User: The target is a phospholipase/carboxylesterase/thioesterase domain-containing protein from Burkholderiales.

Target sequence: MSVEHLTLAAGTTRLPYLYSAPASGTLAPAPLVLFLHGKRDAGTDLNLLLRWPLPQHVERSPGVPYHFAGPQLPADVSWRERRSAVLALVEHLLQTRPIDASRVVLTGFSMGAAGGWELAVAHPEVFSAFVPVSGKVPEHYGPAEFERLRDIPVWAFNGERDERAGPEQARRGLAALEAAGGQTRFTEIAGGDHFIESAVYLDPVLEAWWLGQRRAALAPAV

Starting binder: DADYEEARREYYIELLRELAAEMAVLGLDGEARAFLARGGGTADEYAAFYRRLKREYKEAVRALSN

The predicted pose of the binder on its target:
């Protein structure tokens, strides 16, 4: 089963994305995993996203027990600049696919992890879990930003030897989030550099964890 | 795989270029420029070179500050 190459074209919003339905036999409604790619995957060819561990894992037989969406940025555009389009994509998928709205998982690698922080702060009610991989916690965040995230479990992953997104800055950011009432978990990948995606996304412990996180039970009956 | 290796190579090449630009302020960028000009290294070779050069640069800066 291959992933689909789609485009959200609602109003003035255009956002290309990969989509994959859950593996055959998955009970509906199922979770959604939203993946924000790194810098090298921006462009006009969605196949660029399929070079990396999480989209490849989703594509391979027998697939995964969740809906997958991987939007793609044009070159020289940030995830911050497309926050509204990404939210519109999530809303579109919730309305058109049998997704459990209480289980929308946010994850991103590198630039996409930074984008994930920004998206989660902007729309804290949307996500049941956030998994930043090889990301920096935004330096300008203070208590106000961290307080908005207190109801989203965050599990961050950074390589011990990561020269751009080191584990020290991640620990400091997660400590600040925890001080603001957040739920945090941190894994430092021993010997890992910036490119730790296989160790992270292919680990069944992470998959079991993010499938188990749910938003508070104020969701409407559906 | 080859895409993953190329992405890692590019990552360390970018780091080396940034370090070389910083080092150039003190005239210390010659080895970095020569290494970048040769090309052809693996990601691990660029990573090892970057880490060594960064360590040596920090030591040189510290010595000049005393």
């Amino acid at each position: 089963m291959s992933v689909e190459h789609l485009t959200l074209a609602a109003g003035t919003t255009r956002l290309p994305y990969l989509y994959s339905a859950p593996a055959s036999g998955t009970l509906a409604p199922a979770p959604l995993v939203l993946f924000l790619h790194g810098k090298r995957d921006a462009g006009t060819d969605l196949n660029l996203l399929l070079r990396w561990p999480l989209p490849q894992h989703v594509e391979r037989s027998p697939g995964v027990p969740y809906h997958f969406a991987g939007p793609q940025l044009p070159a020289d555009v940030s995830w911050r600049e497309r926050r509204s389009a990404v939210l519109a994509l999530v809303e579109h998928l919730l309305q058109t696919r049998p997704i459990d709205a209480s289980r929308v998982v946010l994850t991103g690698f590198s630039m996409g992890a930074a984008g994930g922080w920004e998206l989660a702060v902007a729309h804290p009610e949307v996500f049941s879990a956030f998994v930043p991989v090889s990301g920096k916690v935004p330096e300008h965040y203070g208590p106000a930003e961290f307080e908005r995230l207190r109801d989203i479990p965050v599990w961050a992953f950074n390589g011990e030897r990561d020269e751009r997104a080191g584990p020290e800055q991640a620990r400091r950011g997660l400590a600040a989030l925890e001080a603001a009432g957040g739920q945090t978990r941190f894994t430092e990948i021993a010997g890992g550099d910036h490119f730790i995606e296989s160790a992270v996304y292919l680990d069944p412990v992470l998959e079991a964890w993010w499938l188990g996180q749910r938003r508070a039970a104020l969701a409407p009956a559906v | 795989d080859a895409d993953y290796e190329e992405a890692r190579r590019e990552y360390y090449i970018e780091l080396l270029r940034e370090l070389a630009a910083e080092m150039a302020v003190l005239g210390l960028d010659g080895e970095a420029r020569a290494f970048l000009a040769r090309g052809g290294g693996t990601a691990d070779e660029y990573a090892a070179f970057y880490r060594r050069l960064k360590r040596e640069y920090k030591e040189a800066v510290r010595a000049l500050s005393n």

Advisor: All structures and binding effects discussed here are computed predictions, not measurements.

User: The first step edits the binder's tyrosine 50 to phenylalanine. Is the prediction better, worse or a tie?

Advisor: A tie, so the starting design remains the incumbent. Either ring, on the binder's third helix, rests against the target's Glu163, suggesting that the hydroxyl adds little.

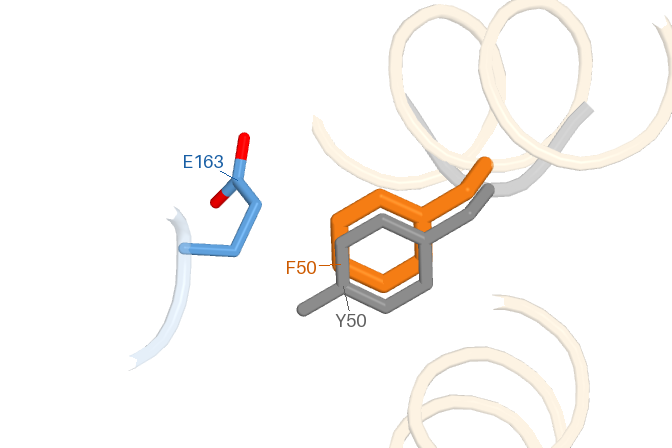
Tyrosine 50 to phenylalanine beside Glu163, with the old side chain gray, the new one orange and target residues blue. Only one of the repeated predictions is pictured each time, with dashes for its possible hydrogen bonds; some don't hold up in repeat predictions, and the text doesn't count them.

User: Do tyrosine 4 to leucine, alanine 7 to methionine and glutamate 18 to tyrosine make the binder stickier?

Advisor: No, far less sticky in the prediction, with no reliable pose. All sit on the first helix. In the incumbent, Tyr4 and Ala7 touch the target's Trp52 and Phe195, while Glu18 forms a salt bridge with its Arg164. Crowding or lost charge pairing could be responsible.

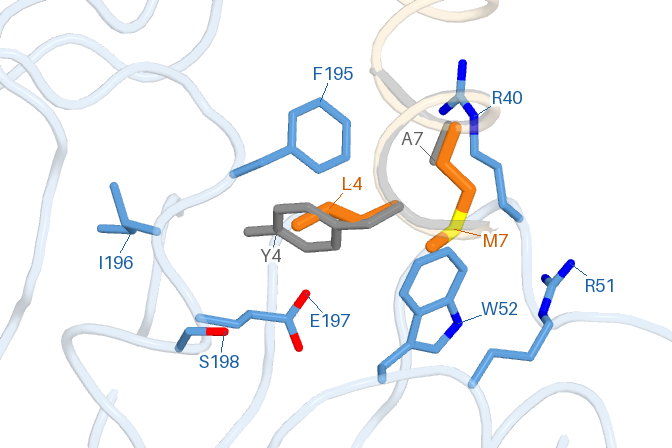
Tyrosine 4 to leucine and alanine 7 to methionine, overlaid on the earlier pose near target Trp52 and Phe195.

User: Do alanine 7 to glutamate, tyrosine 11 to histidine and leucine 15 to valine favour binding or disfavour it?

Advisor: They strongly disfavour predicted binding, leaving the binder's placement uncertain. Its Tyr11 normally lies against the target's Arg164, His194 and Phe195, and its Leu15 against Glu163 and Arg164. Smaller side chains may fill that space poorly, though no edit is isolated.

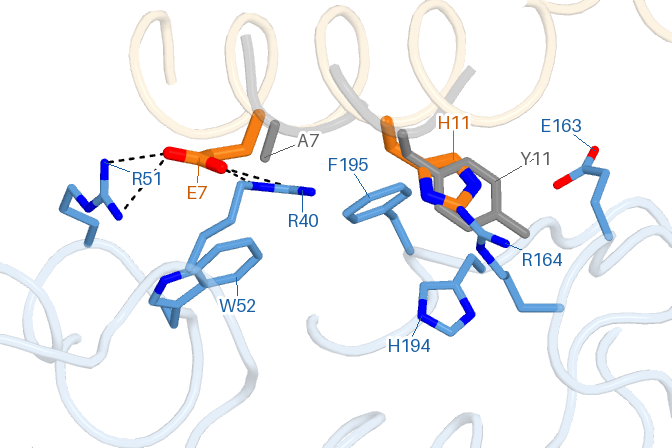
Tyrosine 11 to histidine and alanine 7 to glutamate near target Trp52, Arg164, His194 and Phe195.

User: How would you tag leucine 15 to aspartate alone?

Advisor: Far worse, with no dependable docking predicted. The binder's Leu15 packs against the target's Glu163 and Arg164. Aspartate might seem a partner for the arginine, but it probably sacrifices nonpolar packing and brings a negative charge too near the glutamate.

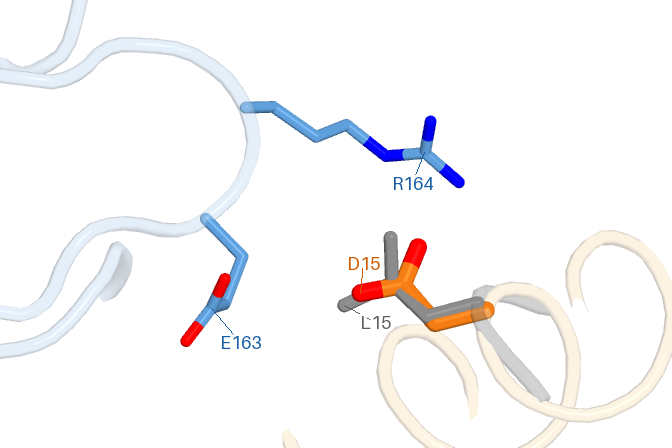
Leucine 15 to aspartate, overlaid on the earlier pose beside target Glu163 and Arg164.

User: Is the binder stickier with aspartate 3 to asparagine, glutamate 10 to aspartate and tyrosine 11 to phenylalanine?

Advisor: Yes, it is predicted to be stickier, and this becomes the incumbent. Asn3 still touches the target's Arg51 and Trp52, and Asp10 keeps the salt bridge to its Arg40. Phe11 gives up hydrogen bonds to the target's Asp162 and the backbone of Glu163 and Arg164, but retains the ring packing, which may matter more.

Elsewhere, the binder's own Arg51 gains a hydrogen bond to the target's Arg161 backbone, and the binder's Ala7 leaves Trp52. No single edit can take the credit.

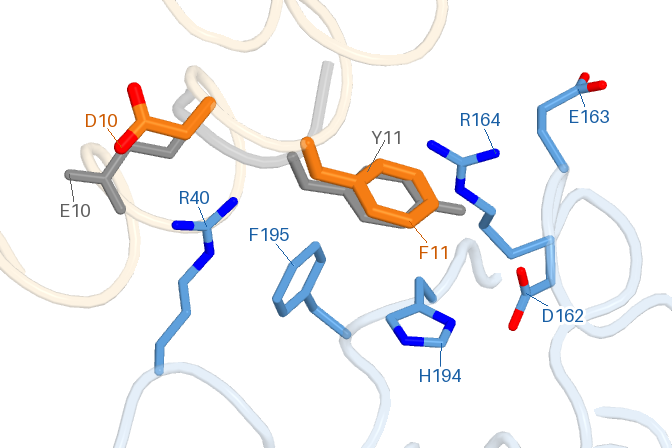
Tyrosine 11 to phenylalanine and glutamate 10 to aspartate near target Arg40, Arg164, His194 and Phe195.

User: Do alanine 7 to glutamate, arginine 8 to leucine and tyrosine 50 to phenylalanine help binding or hinder it?

Advisor: They hinder it in the model. Glu7 gains a salt bridge to the target's Arg40, and Phe50 still touches its Glu163. Leu8 stays against the target's Phe195 but cannot pair with Asp193, which also trades a hydrogen bond with the binder's Tyr12 for one with Tyr4. The disruption around Asp193 may outweigh the new bridge.

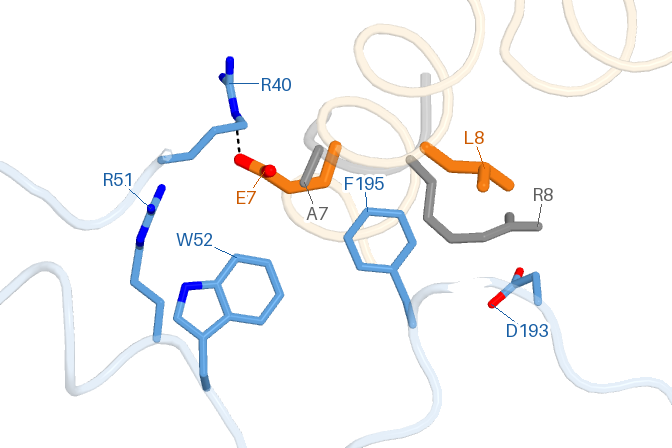
Alanine 7 to glutamate and arginine 8 to leucine near target Arg40, Asp193 and Phe195.

User: Better, worse or a tie for alanine 7 to tyrosine, glutamate 14 to arginine and leucine 15 to isoleucine?

Advisor: Much worse, and the predicted pose is unreliable. The binder's Glu14 pairs with the target's Arg164, which an arginine would likely repel. Tyrosine may also crowd the target's Arg40 and Phe195, where Ala7 fits, and isoleucine reshapes the packing at position 15.

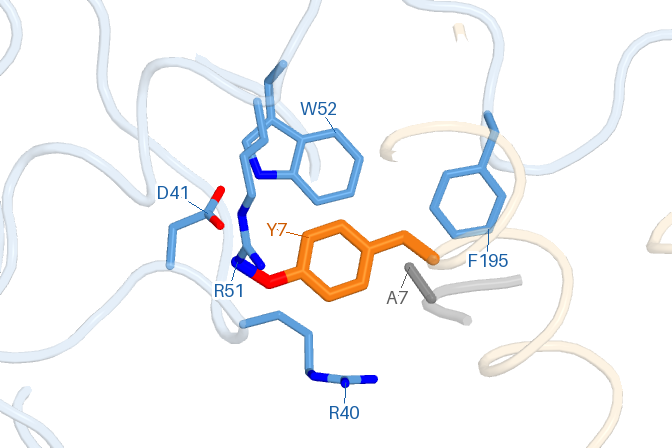
Alanine 7 to tyrosine near target Arg40, Trp52 and Phe195.

User: Do aspartate 1 to asparagine, tyrosine 12 to glycine and glutamate 18 to alanine make it stick more tightly?

Advisor: No, it is expected to be far less sticky, with no convincing pose. The binder's Asp1 only grazes the target's Arg51, so the likelier losses are Tyr12's hydrogen bond to target Asp193 and Glu18's bridge to target Arg164. Glycine also tends to destabilize helices.

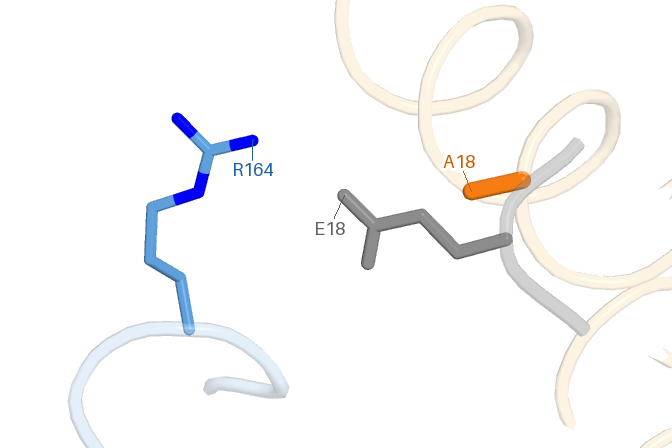
Glutamate 18 to alanine beside target Arg164.

User: Does the binder's arginine 51 to methionine favour binding or disfavour it?

Advisor: Neither, the prediction suggests, so the incumbent stays. This third-helix arginine bridges to the target's Glu163 and hydrogen-bonds to its Arg161 backbone, but also sits near Arg161's positive charge. Methionine simply packs against Glu163, so lost attraction and relieved repulsion may cancel.

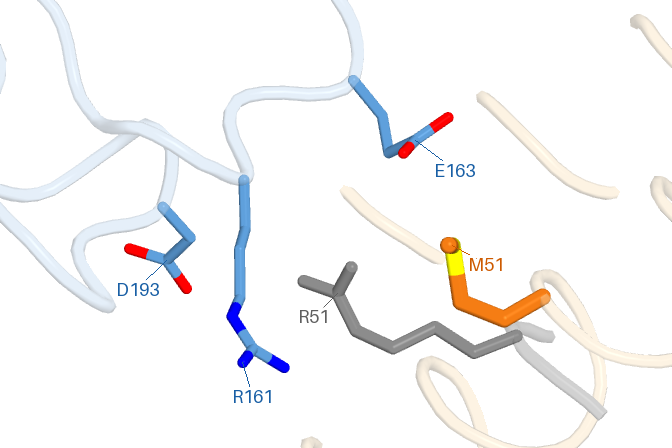
Binder arginine 51 to methionine near target Arg161, Glu163 and Asp193.

User: What tag goes on asparagine 3 to aspartate, restoring the original residue?

Advisor: A predicted tie, and Asn3 stays. Aspartate keeps the packing on the target's Arg51 and Trp52 and adds a salt bridge to that arginine, while the binder's Arg51 loses its hydrogen bond to the target's Arg161 backbone. This suggests the earlier gain owes more to the edits at 10 or 11.

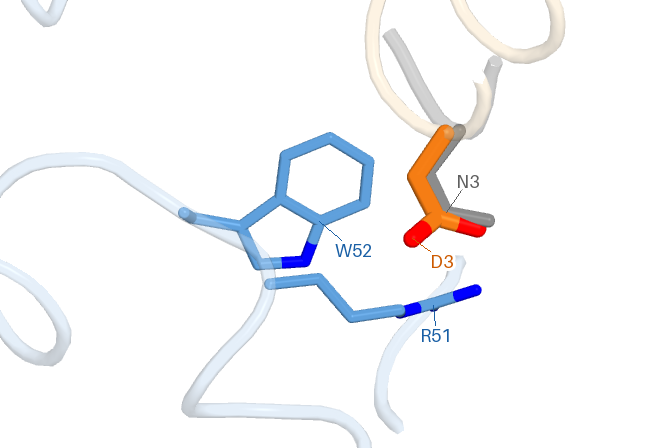
Asparagine 3 to aspartate beside target Arg51 and Trp52.

User: Is it stickier with phenylalanine 11 to serine, glutamate 18 to tryptophan and arginine 51 to tryptophan?

Advisor: No, computed binding is much weaker, and the pose is in doubt. Serine removes the ring that meets the target's Arg164, His194 and Phe195. The tryptophans replace salt bridges to its Arg164 and Glu163 with bulk. Any of these could contribute.

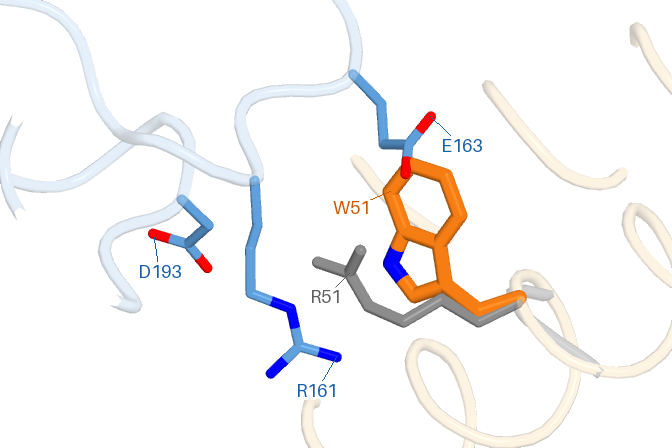
Binder arginine 51 to tryptophan, overlaid on the earlier pose near target Arg161 and Glu163.

User: Which way do tyrosine 12 to glutamine, glutamate 18 to leucine and arginine 51 to lysine push binding?

Advisor: Sharply down in the prediction, with no trustworthy placement. Lysine keeps the charge at a position that tolerates even methionine. Suspicion therefore falls on losing Tyr12, which bonds to the target's Asp193, or Glu18, which pairs with its Arg164.

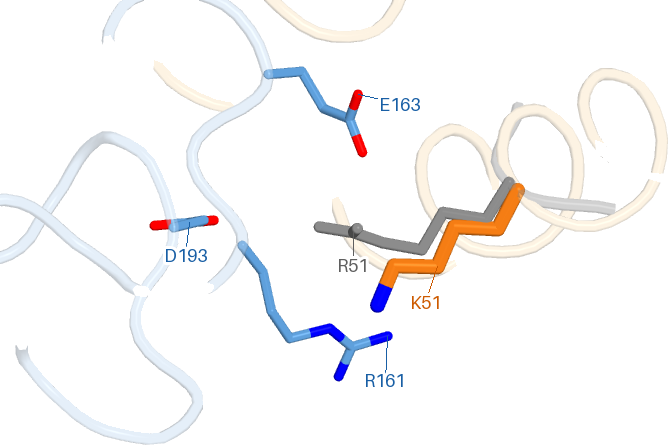
Binder arginine 51 to lysine, overlaid on the earlier pose near target Arg161 and Glu163.

User: How would you tag alanine 7 to isoleucine, glutamate 14 to alanine and glutamate 18 to tyrosine?

Advisor: Far worse, as the model cannot settle on a pose. The target's Arg164 loses the glutamates that pair with it, a plausible cause. Branched isoleucine may also fit poorly against the target's Arg40 and Phe195.

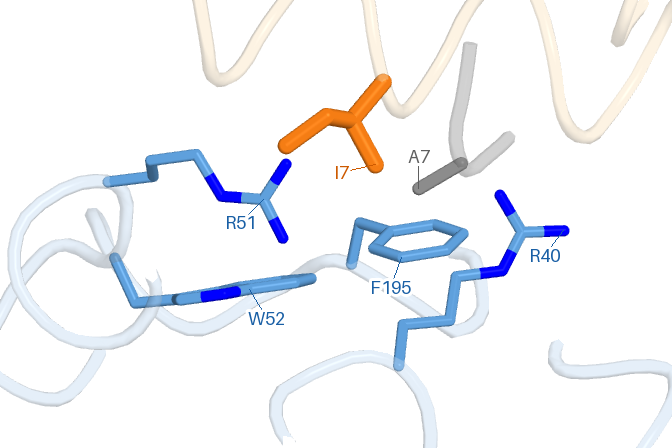
Alanine 7 to isoleucine near target Arg40, Trp52 and Phe195.

User: Do asparagine 3 to proline, glutamate 14 to arginine and leucine 15 to lysine add stickiness?

Advisor: No, predicted stickiness falls steeply and the docking is uncertain. Positive charges replace an acidic partner and a nonpolar neighbour of the target's Arg164, probably repelling it. Proline's effect beside the target's Arg51 and Trp52 cannot be separated out.

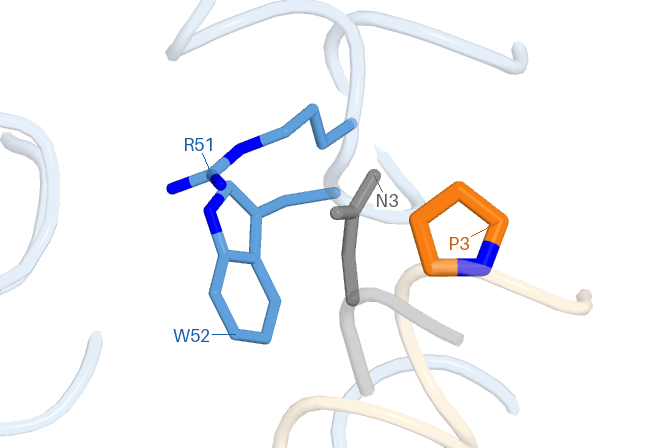
Asparagine 3 to proline beside target Arg51 and Trp52.

User: Does arginine 8 to glutamine favour binding or disfavour it?

Advisor: It disfavours modelled binding. Glutamine still touches the target's Phe195, but the salt bridge to Asp193 becomes a neutral hydrogen bond. The binder's Ala7 gains contact with target Trp52 as Asn3 loses it, and its Arg51 loses packing and hydrogen bonding with target Arg161. As with leucine, the missing positive charge is a likely cause.

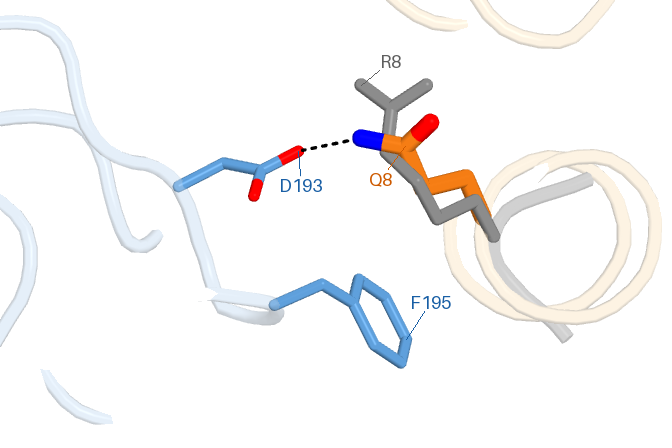
Arginine 8 to glutamine beside target Asp193 and Phe195.

User: Better, worse or a tie for leucine 15 to glutamine, glutamate 18 to glutamine and lysine 54 to glycine?

Advisor: Predicted to be much worse, without a credible pose. The edits remove Glu18's bridge to the target's Arg164 and Lys54's bridge, from the third helix, to its Glu163. They also make position 15 polar, so that whole patch probably suffers.

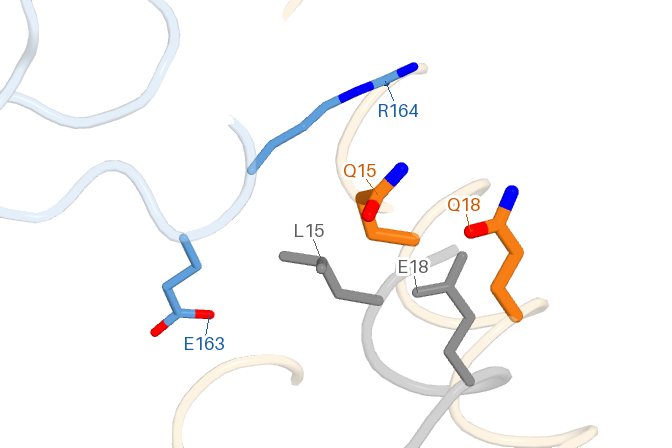
Leucine 15 to glutamine and glutamate 18 to glutamine beside target Glu163 and Arg164.

User: Does tyrosine 4 to leucine, on its own, make the binder stickier?

Advisor: Yes, stickier by prediction, and it becomes the incumbent. Leucine keeps the packing on the target's Phe195 but loses the hydrogen bond to that residue's backbone and the contact with Trp52. Those contacts do not explain the gain, though leucine generally suits helices well. Its earlier poor showing may reflect the accompanying edits at 7 and 18.

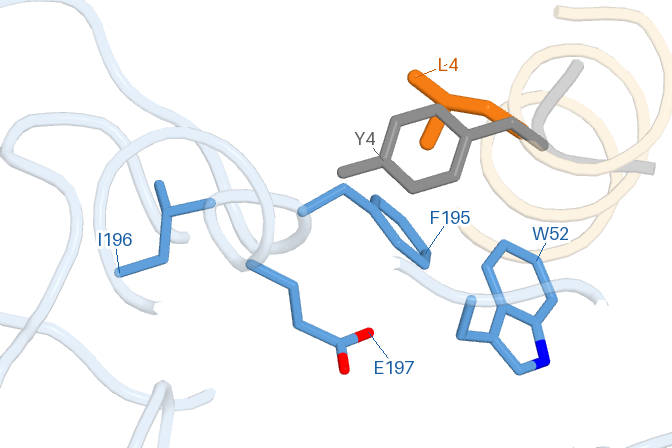
Tyrosine 4 to leucine near target Trp52 and Phe195.

User: Does arginine 8 to phenylalanine help binding or hinder it?

Advisor: It greatly hinders predicted binding, and no reliable pose emerges, so the incumbent stands. A ring might seem suited to the target's Phe195, but arginine already packs there while pairing with Asp193. Phenylalanine forfeits that charge, and its rigid bulk may add to the cost.

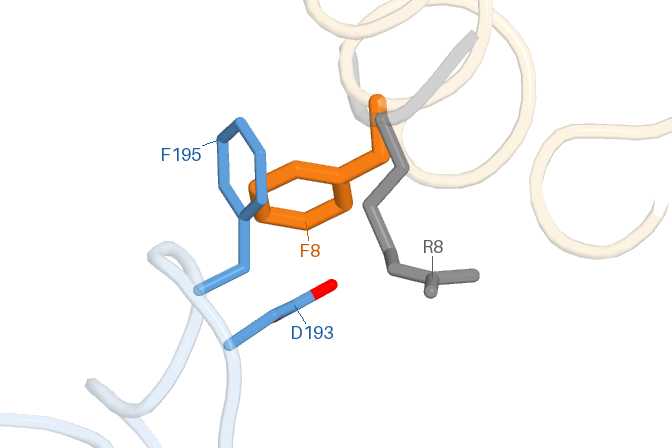
Arginine 8 to phenylalanine, overlaid on the earlier pose beside target Asp193 and Phe195.

User: Which design is best overall?

Advisor: The one carrying aspartate 3 to asparagine, tyrosine 4 to leucine, glutamate 10 to aspartate and tyrosine 11 to phenylalanine. It is predicted to bind far better than the start, with a confidently modelled interface.

Final binder: DANLEEARRDFYIELLRELAAEMAVLGLDGEARAFLARGGGTADEYAAFYRRLKREYKEAVRALSN

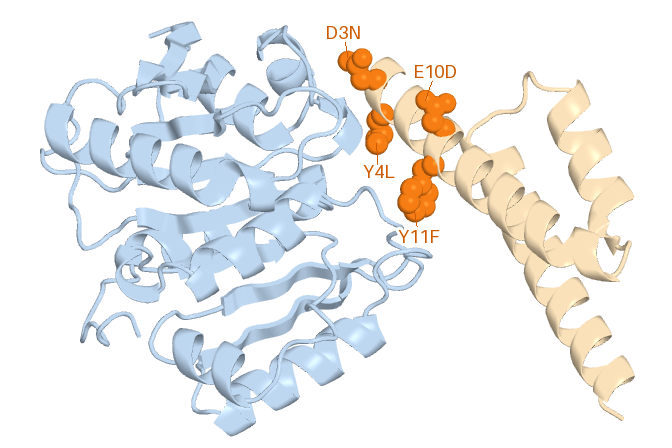
The final complex, with the target pale blue, the binder pale orange and side chains differing from the start as orange spheres.

User: What does this target want from a binder?

Advisor: The predictions favour a first helix that combines nonpolar packing with matched charges. The binder's Leu4, Ala7 and Phe11 meet the target's Phe195, while Leu15 rests against its Glu163 and Arg164. Arg8 and Tyr12 engage the target's Asp193. Acidic side chains face the target's arginines, with Glu6 and Asp10 at Arg40, and Glu14 and Glu18 at Arg164. From the third helix, Lys54 pairs with the target's Glu163. Binder positions 3, 50 and 51 tolerate aspartate, phenylalanine and methionine, respectively.

Single edits argue most clearly against losing arginine at 8 or placing aspartate at 15. Combined edits also caution, less conclusively, against enlarging Ala7, shrinking the rings at 11 and 12, or removing the negative charges at 14 and 18.